The target is a DUF6318 family protein from Actinomyces bovis, a member of a family named for a domain of unknown function; the chain shown may be only one domain of it.

Target sequence: MDDNTPQGAAKSAQYFLKLYTYAFATGDTSQLAAMSDDECVFCNSVIGNVKQVHDPGGWADHWDFEIESTRYGKPENGEDYLIIEFTLTNPGTLLYQADGTSKQTDAEANQTLRISLAYASGRWTVRGGGNVK

The site combines helical residues (Tyr20, Phe24 and the stretch from Asn44 to Asp55), strand residues (among them Leu88, Leu95 to Gln97, Lys103, Gln111 and Leu113) and loop residues such as Pro56, Trp63, Phe65, Ala98, Asp106 and Glu108. It therefore offers greasy side chains, polar groups, exposed backbone and a few charges. The binder is a nanobody, a single antibody domain that reaches its target mainly through three loops, CDR1, CDR2 and CDR3.

Starting binder sequence: QVQLVETGGGLVQPGGSLKLSCAASGSISSFYAVGWYRQAPGKQRELVATMRSSGTTYSEDSVKGRFTISRDNAKNTVYLQMNSLKPEDTAVYYCNALSLRFGFESYWGQGTQVTVSS

Here is the predicted structure of the unmutated complex.
């Protein structure tokens, strides 16, 4: 994943997805943050969303996104980062709350997620992202 | 898809008060949580306060006792009452709605500037 190639970027984006679900399960956002640009709005929103779940005493069961396909692209504005676009199946998870209740999140097919990455200092850093309709 | 619009920001002296509003284009009671974040220049966006659909609230330690999150479901509006404002509270304040869908997708407003200065 540290190769300066589209394949390296794609593997880095896959690892980001693992850190994403890990953060919601554990509350530990440190590895996701270490892979993220400080100005990444998407990355910072994920960290904040994990805190919204965990700080009051909740957590999610471990789950994984299922990657159905991966596409590579460049930004329309000619900037020097790569866009990785995943088509995902999200099987859902159980969300536990501090009051002892749980809630099943819905399974979602055909979720499209874009992740933008820049290569610097021998690694890929996430610059942005978001779900696409 | 929900649109969120913040209002109520401005310039205020230390010790002053402001009340922020966040108007939603859809039902806010359908989200897992609604909340307020802030981002100062050169800093990361940070959670300030959150309220679950159940009414349970949480606030960051730096604002506890000074900021109160509330909501009006009939108006689809979330509020942040900010009292005893300090220069360190200067930031762009963002409304957020957190969904359980698509791996905990969230929606953001465009932000409203709060400046605490003499």
């Amino acid at each position: 994943m540290d190769d300066n190639t589209p394949q390296g970027a794609a593997k880095s984006a896959q690892y980001f997805l693992k850190l994403y679900t890990y953060a919601f399960a554990t509350g530990d956002t440190s590895q996701l943050a270490a892979m993220s640009d400080d100005e990444c709005v998407f990355c910072n929103s994920v960290i904040g969303n994990v805190k919204q779940v965990h700080d009051p005493g909740g957590w999610a069961d471990h789950w994984d996104f299922e990657i159905e396909s991966t596409r590579y692209g460049k930004p329309e504005n000619g900037e020097d980062y790569l866009i990785i676009e995943f088509t995902l199946t999200n099987p859902g998870t159980l969300l536990y709350q501090a009051d002892g209740t749980s809630k099943q999140t819905d399974a979602e097919a055909n979720q499209t997620l874009r992740i933008s990455l820049a290569y610097a200092s021998g690694r890929w850093t996430v610059r942005g992202g978001g779900n696409v309709k | 898809q929900v649109q969120l619009v913040e209002t109520g920001g401005g310039l205020v002296q230390p010790g002053g008060s402001l009340k922020l509003s966040c108007a939603a284009s859809g039902s806010i009671s359908s989200f897992y949580a609604v909340g307020w974040y802030r981002q100062a220049p050169g800093k990361q966006r940070e959670l300030v306060a959150t309220m679950r659909s159940s009414g349970t609230t949480y606030s960051e330690d730096s604002v506890k006792g000074r900021f109160t999150i509330s909501r009006d479901n009939a108006k689809n509006t979330v509020y942040l009452q900010m009292n005893s404002l300090k220069p360190e509270d200067t930031a762009v304040y963002y409304c957020n709605a957190l969904s359980l869908r698509f791996g905990f997708e969230s929606y953001w407003g465009q932000g409203t500037q709060v400046t605490v200065s003499s």

Residues are numbered sequentially along each chain, not by an antibody scheme. The structures are computed, and every effect reported here rests on how a structure prediction model scored the interface; nothing was measured.

The first step made one change in CDR2, Arg52Gln. The binder's Arg52 had hydrogen-bonded to the target's Gln97. With Arg52Gln, the binder is expected to bind more tightly, so the change was kept. The new Gln52 lay against the target's Pro56 and Gln97 and hydrogen-bonded to the backbone of Ala98. A plausible reason is that an uncharged amide suits this polar stretch, where no acidic partner for the arginine was seen.

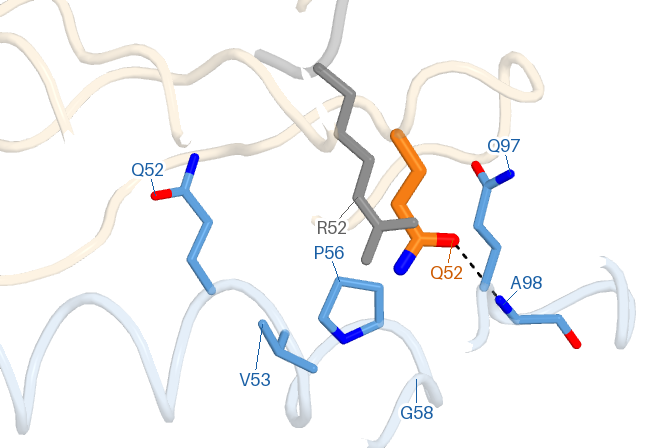
Arg52Gln near the target's Gln52, Val53, Pro56, Gly58, Gln97 and Ala98, with the old side chain in gray, the new one in orange and the target's residues in blue. Only one of the repeated predictions is pictured each time, with dashes for its possible hydrogen bonds; some don't hold up in repeat predictions, and the text doesn't count them.

The next step combined Tyr32Phe in CDR1 with Leu98Met and Gly103Phe in CDR3. Tyr32 had packed against the target's Val53, Leu95, Tyr96 and Gln97 and hydrogen-bonded to the backbone of Tyr96; Leu98 had touched Asn49; Gly103 had offered only a backbone hydrogen bond to Tyr20. Probably, Tyr32Phe + Leu98Met + Gly103Phe leaves the binder binding the target more tightly, and all three joined the working design. Phe32 kept the packing but lost the hydrogen bond, Met98 added Val53, and Phe103 now packed on Tyr20, Phe65, Leu88 and Leu113. The added greasy contact from Phe103 may have helped, though the three changes cannot be separated here.

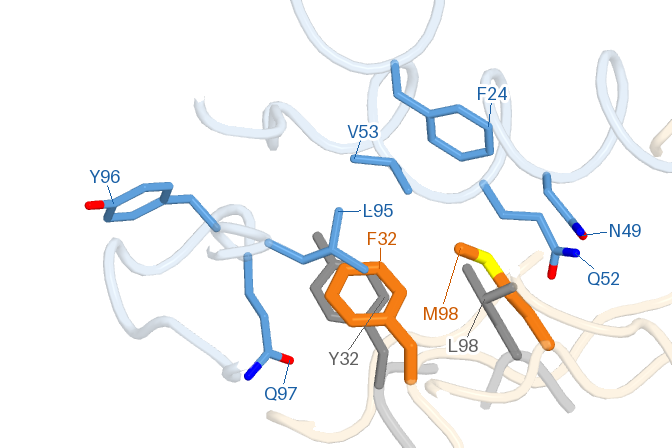
Tyr32Phe and Leu98Met beside the target's Phe24, Asn49, Gln52, Val53, Leu95, Tyr96 and Gln97.

Three CDR3 changes followed: Arg101Ser, Phe102Gly and Ser106Gln. Arg101 had formed a salt bridge with the target's Glu108, Phe102 had packed on Leu88, Asn90, Glu108, Gln111 and Asn131, and Ser106 had hydrogen-bonded to Ser45 and Asn49. Arg101Ser + Phe102Gly + Ser106Gln in the binder: likely a better binder than the working design, which it replaced. Ser101 made only slight contact with Asp106, and Gly102 kept a backbone hydrogen bond to Asn90. Gln106 packed on Ser45 and Asn49 and hydrogen-bonded to both. The longer amide may have compensated for some of the lost contacts, but the list alone does not explain the gain.

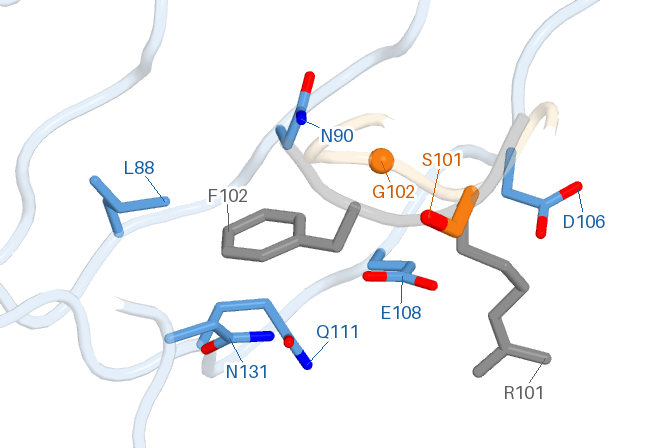
Phe102Gly and Arg101Ser near the target's Leu88, Asn90, Asp106, Glu108, Gln111 and Asn131.

The next step joined Gly35Arg in CDR1, Gln52Phe in CDR2 and Phe104Met in CDR3. Gly35 sat close to the target's Gln52. The binder's Gln52 hydrogen-bonded to the backbone of the target's Gln52, Val53 and Ala98, and Phe104 packed among Tyr20, Phe24, Trp63, Leu95 and Thr105. In the Gly35Arg + Gln52Phe + Phe104Met variant, the bond with the target is predicted to be far weaker than in the working design, which was retained. The model settled on no reliable placement for the new side chains, so no contact-based reason can be given.

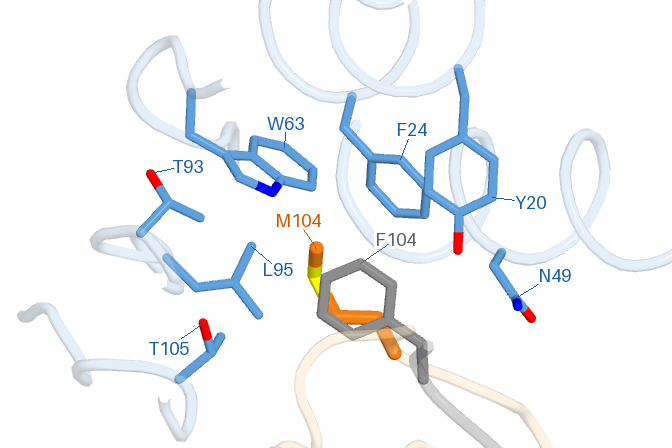
Phe104Met and the target's Tyr20, Phe24, Asn49, Trp63, Thr93, Leu95 and Thr105.

Then came Ala33Thr in CDR1 with Ser54Lys and Tyr58Lys in CDR2. Ala33 touched the target's Gln52, Ser54 hydrogen-bonded to Gln97 through both backbone and side chain, and Tyr58 lay against Asp55 and Pro56. In our computational screen, Ala33Thr + Ser54Lys + Tyr58Lys was predicted to weaken binding, and the working design stood. Thr33 and Lys58 touched the same residues as before, while Lys54 reached Asp99 but lost its side-chain hydrogen bond to Gln97. That loss may have contributed; nearby acids did not make the two lysines pay off.

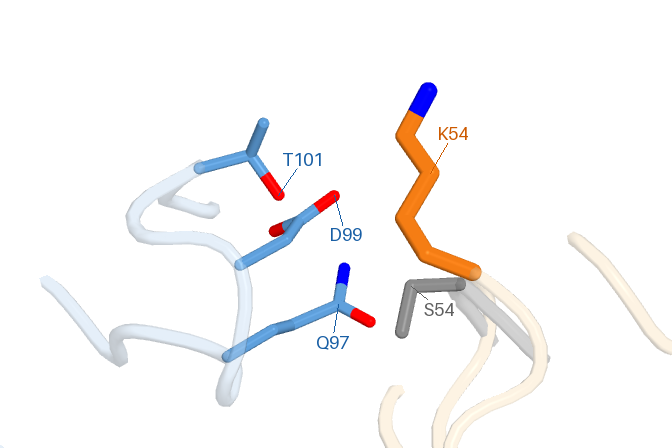
Ser54Lys near the target's Gln97, Asp99 and Thr101.

The following step tried Phe32Met, Gln52Ala and Phe104Tyr together. Phe32 packed on the target's Val53, Leu95, Tyr96 and Gln97; the other two positions held the contacts already described. Judged against the working design, Phe32Met + Gln52Ala + Phe104Tyr confers greatly diminished predicted binding to the target, and was dropped. Again the new side chains had no dependable placement. Alanine cannot make glutamine's side-chain hydrogen bonds, which may be part of the cost.

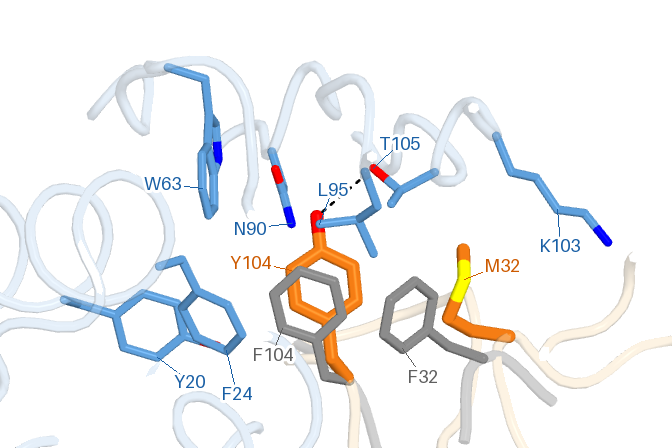
Phe104Tyr and Phe32Met with the target's Tyr20, Phe24, Trp63, Asn90, Leu95, Lys103 and Thr105.

A single change, Met98Leu, then tested one of the residues carried forward earlier. Met98 touched the target's Asn49 and Val53. With Met98Leu, the binder is expected to bind far less tightly, so methionine stayed. Leu98 met Asn49 and Gln52 instead, and framework contacts from Gln44 to Asp38 and from Leu47 to Gln52 disappeared. Methionine's longer, more flexible chain may fit better here, but these modest shifts do not account for so large a drop.

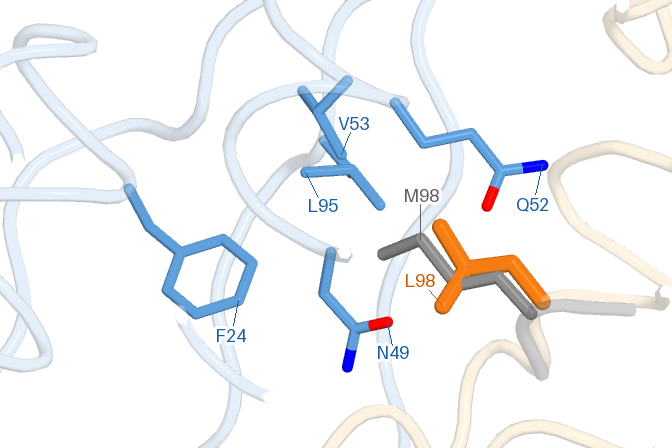
Met98Leu beside the target's Phe24, Asn49, Gln52, Val53 and Leu95.

Next, Phe32Ile, Met98Ser and Phe104Val replaced three side chains whose contacts were mostly greasy. Probably, Phe32Ile + Met98Ser + Phe104Val leaves the binder binding the target far less tightly, and the working design was unchanged. No trustworthy placement emerged for the replacements. All three are smaller, so lost packing is a reasonable suspicion, though no single change can be blamed.

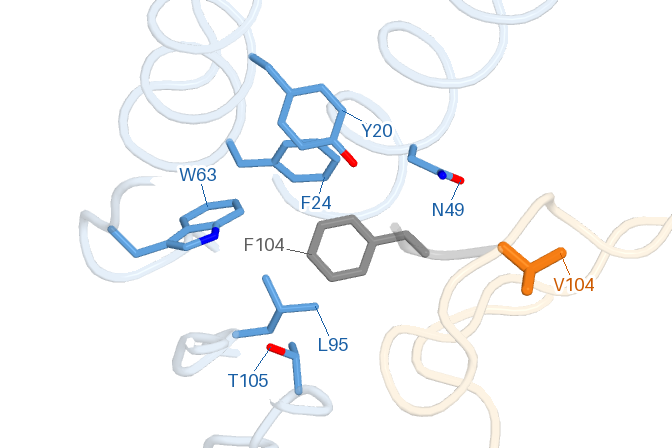
Phe104Val laid onto the earlier design's pose, with the target's Tyr20, Phe24, Asn49, Trp63, Leu95 and Thr105.

The next step paired Tyr58Asn in CDR2 with Phe103Met and Gln106Ser in CDR3. Tyr58 touched the target's Asp55 and Pro56, Phe103 packed on Phe65, Leu88, Gln111, Leu113 and Asn131, and Gln106 engaged Ser45 and Asn49. Tyr58Asn + Phe103Met + Gln106Ser in the binder: likely on par with the working design, which was kept. Asn58 held both old contacts, Met103 packed on Tyr20, Phe42, Phe65 and Leu113, and Ser106 kept only a hydrogen bond to Asn49. Methionine is also greasy, which may be why the set was tolerated.

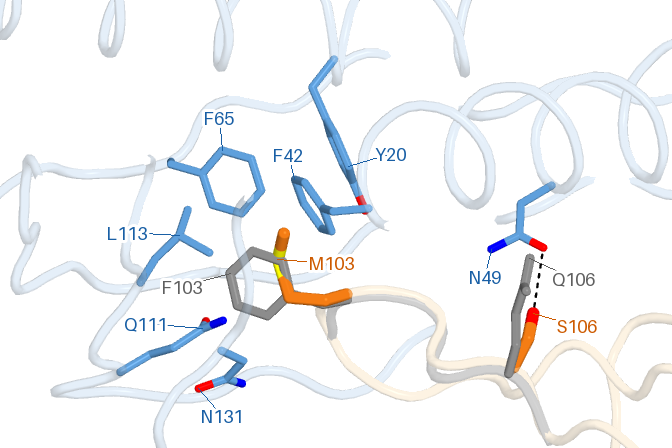
Phe103Met and Gln106Ser near the target's Tyr20, Phe42, Asn49, Phe65, Gln111, Leu113 and Asn131.

Phe104Ile was then tried alone. Phe104 packed on the target's Tyr20, Phe24, Trp63, Leu95 and Thr105, with a backbone hydrogen bond to Asn49. In the Phe104Ile variant, the bond with the target is predicted to be weaker than in the working design, so phenylalanine remained. Ile104 kept the backbone bond and the packing on Phe24, Trp63 and Leu95, but lost Tyr20 and Thr105. The smaller side chain, lacking an aromatic ring, probably fills this pocket less well.

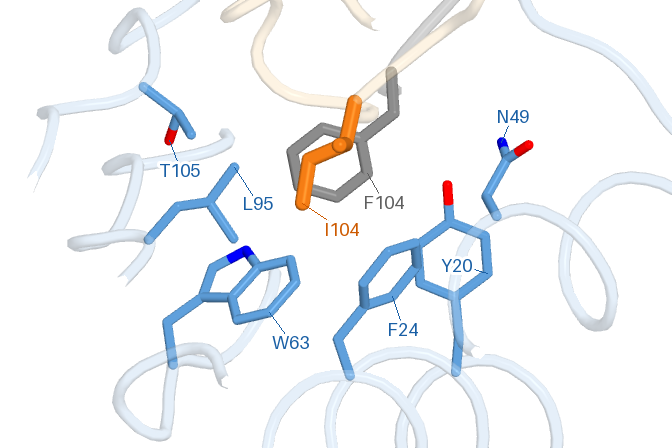
Phe104Ile among the target's Tyr20, Phe24, Asn49, Trp63, Leu95 and Thr105.

Another lone change in CDR3 was Leu100Trp. Leu100 packed on the target's Lys103 and Thr105 and shared a backbone-to-backbone hydrogen bond with Asp106. In our computational screen, Leu100Trp was predicted to leave binding about unchanged, and leucine was kept. Trp100 packed on Leu95, Gln97 and Lys103 but lost Thr105 and the backbone bond. The new packing may roughly have offset those losses.

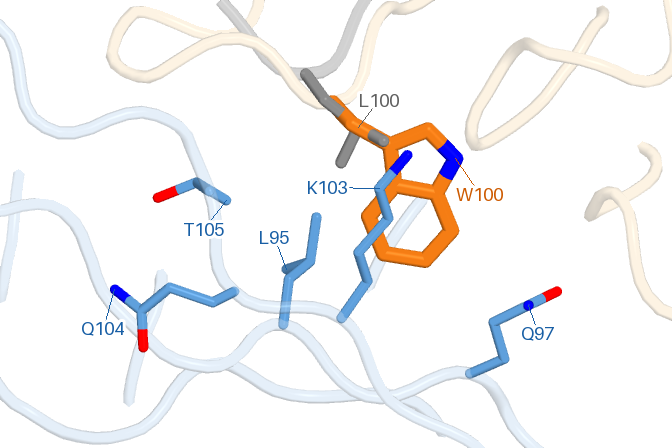
Leu100Trp with the target's Leu95, Gln97, Lys103, Gln104 and Thr105.

Ser53Asp in CDR2 was next combined with Leu100Ile and Phe104Tyr in CDR3. Ser53 hydrogen-bonded to the target's Gln97 through backbone and side chain. Judged against the working design, Ser53Asp + Leu100Ile + Phe104Tyr confers much poorer predicted binding to the target, and was set aside. Asp53 gained a salt bridge with Lys103, Ile100 kept only Lys103, and Tyr104 hydrogen-bonded to Thr105 but lost Tyr20 and Leu95. The lost packing may have outweighed the new polar contacts.

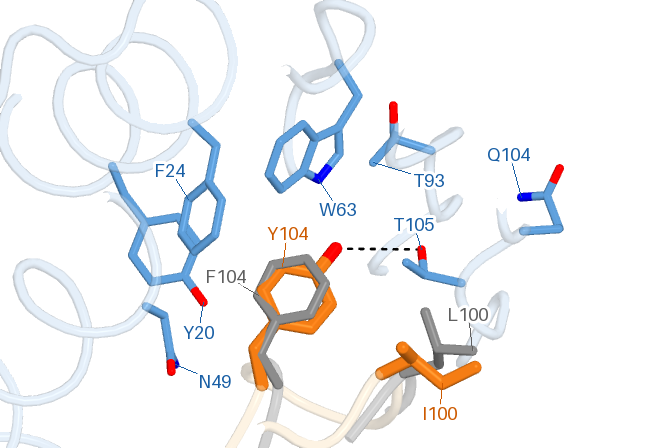
Phe104Tyr and Leu100Ile near the target's Tyr20, Phe24, Asn49, Trp63, Thr93, Gln104 and Thr105.

The next step brought together Thr50Leu and Ser53Thr in CDR2 and Leu100Tyr in CDR3. Thr50 hydrogen-bonded to the target's Gln52 and packed on it and Pro56. With Thr50Leu + Ser53Thr + Leu100Tyr, the binder is expected to bind less tightly, and the working design carried on. Leu50 kept the packing, but cannot hydrogen-bond through its side chain; Thr53 made only slight contact with Gln97. Tyr100 gained Leu95 and a hydrogen bond to Gln97. The polar losses in CDR2 may have mattered more.

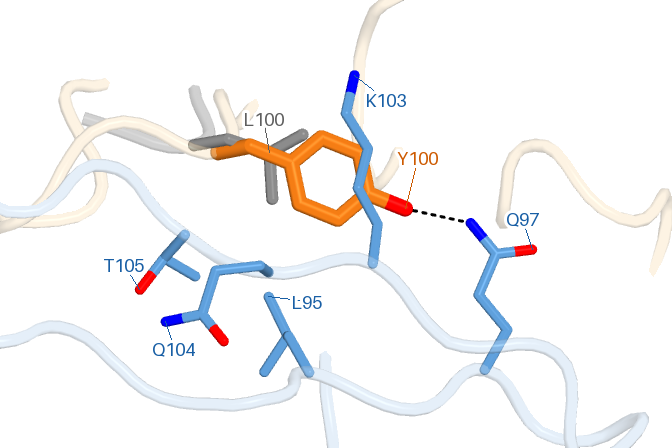
Leu100Tyr beside the target's Leu95, Gln97, Lys103, Gln104 and Thr105.

Gln52Tyr then examined the CDR2 position by itself. Probably, Gln52Tyr leaves the binder binding the target far less tightly, so glutamine was retained. Tyr52 still packed on the target's Pro56 and Gln97 and hydrogen-bonded to the backbone of Gln52, but its bonds to the backbone of Val53 and Ala98 were gone. The loss of those polar contacts is the likeliest reason.

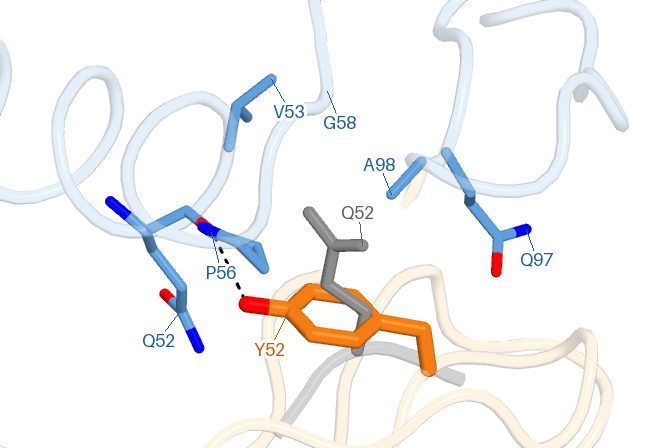
Gln52Tyr with the target's Gln52, Val53, Pro56, Gly58, Gln97 and Ala98.

Gln52Ser and Ser53Asn in CDR2 were next joined with Ser101Asn in CDR3, where Ser101 only grazed the target's Asp106. Gln52Ser + Ser53Asn + Ser101Asn in the binder: likely a far poorer binder than the working design, which stayed in place. The new side chains could not be placed with confidence. Serine is polar but shorter than glutamine, and may not reach the same partners.

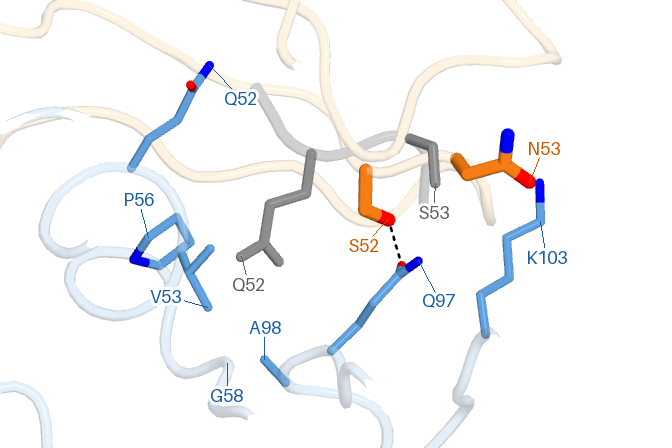
Gln52Ser and Ser53Asn near the target's Gln52, Val53, Pro56, Gly58, Gln97, Ala98 and Lys103.

The following step set Ser29Gly and Phe32Tyr in CDR1 beside Leu100Gln in CDR3. Ser29 lay only at the edge of the target's Lys103. In the Ser29Gly + Phe32Tyr + Leu100Gln variant, the bond with the target is predicted to be far weaker than in the working design, and the changes were discarded. Tyr32 kept its packing and gained hydrogen bonds to Tyr96 and Gln97, while Gln100 kept only Lys103. Putting a polar side chain in place of leucine may have hurt, but the contacts do not fully explain the result.

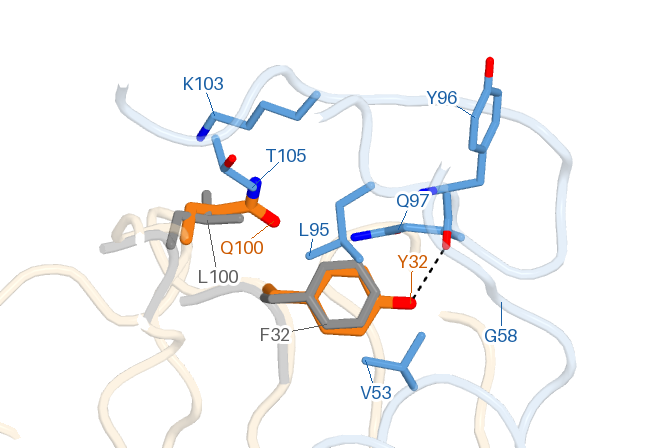
Phe32Tyr and Leu100Gln near the target's Val53, Gly58, Leu95, Tyr96, Gln97, Lys103 and Thr105.

One more step combined Gly35Leu in CDR1 with Met98Trp and Phe103Tyr in CDR3, three positions whose contacts have been described. In our computational screen, Gly35Leu + Met98Trp + Phe103Tyr was predicted to weaken binding severely, and the working design was left as it stood. The new side chains had no reliable placement. Bulk at positions 35 and 98 may be hard to accommodate, but the changes were not separated.

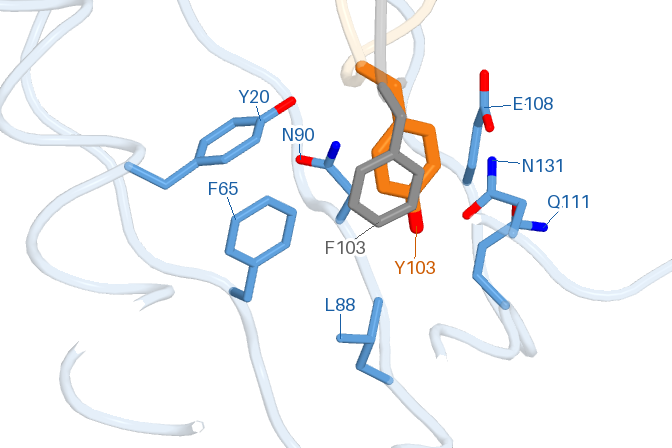
Phe103Tyr with the target's Tyr20, Phe65, Leu88, Asn90, Glu108, Gln111 and Asn131.

The best design overall was therefore the one reached with Arg101Ser + Phe102Gly + Ser106Gln, which also carries Arg52Gln, Tyr32Phe, Leu98Met and Gly103Phe. It is predicted to bind far more tightly than the starting binder, through a confidently modelled interface.

Final binder sequence: QVQLVETGGGLVQPGGSLKLSCAASGSISSFFAVGWYRQAPGKQRELVATMQSSGTTYSEDSVKGRFTISRDNAKNTVYLQMNSLKPEDTAVYYCNAMSLSGFFEQYWGQGTQVTVSS

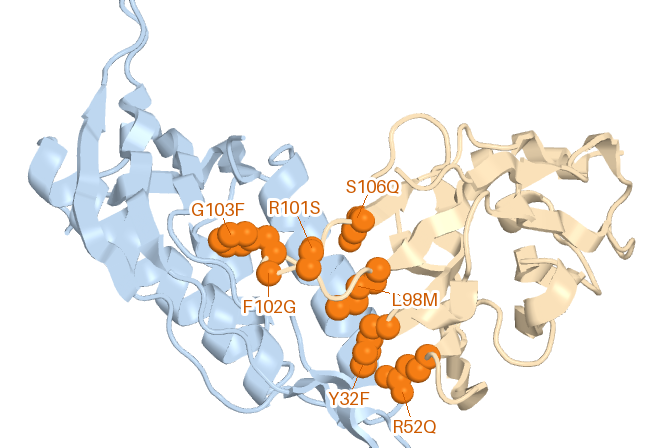
The whole final complex, with the target in pale blue, the binder in pale orange and the side chains that differ from the start as orange spheres.

What does this target want from a binder? The predictions favor a large aromatic side chain at position 104, set among the target's Tyr20, Phe24, Trp63 and Leu95. Isoleucine alone weakened predicted binding there, and methionine, valine and tyrosine appeared only in losing combinations. At position 52 they favor glutamine, which is uncharged and can hydrogen-bond to the target's backbone; arginine and tyrosine each did worse in direct comparison. Position 98 favors methionine over leucine, although the contacts only partly show why.

Other lessons are softer. Phenylalanine at 32 and 103 came in with a favorable set, and methionine at 103 was tolerated within another. Position 100 accepts leucine or tryptophan about equally. Serines at 53 and 54 supply hydrogen bonds to the target's Gln97, and every set that replaced either one lost ground. Glycine at 35 is prudent, since both sets that enlarged it fared far worse. Finally, a new salt bridge or hydrogen bond is no guarantee of a better prediction: it has to be weighed against the packing and backbone contacts given up for it.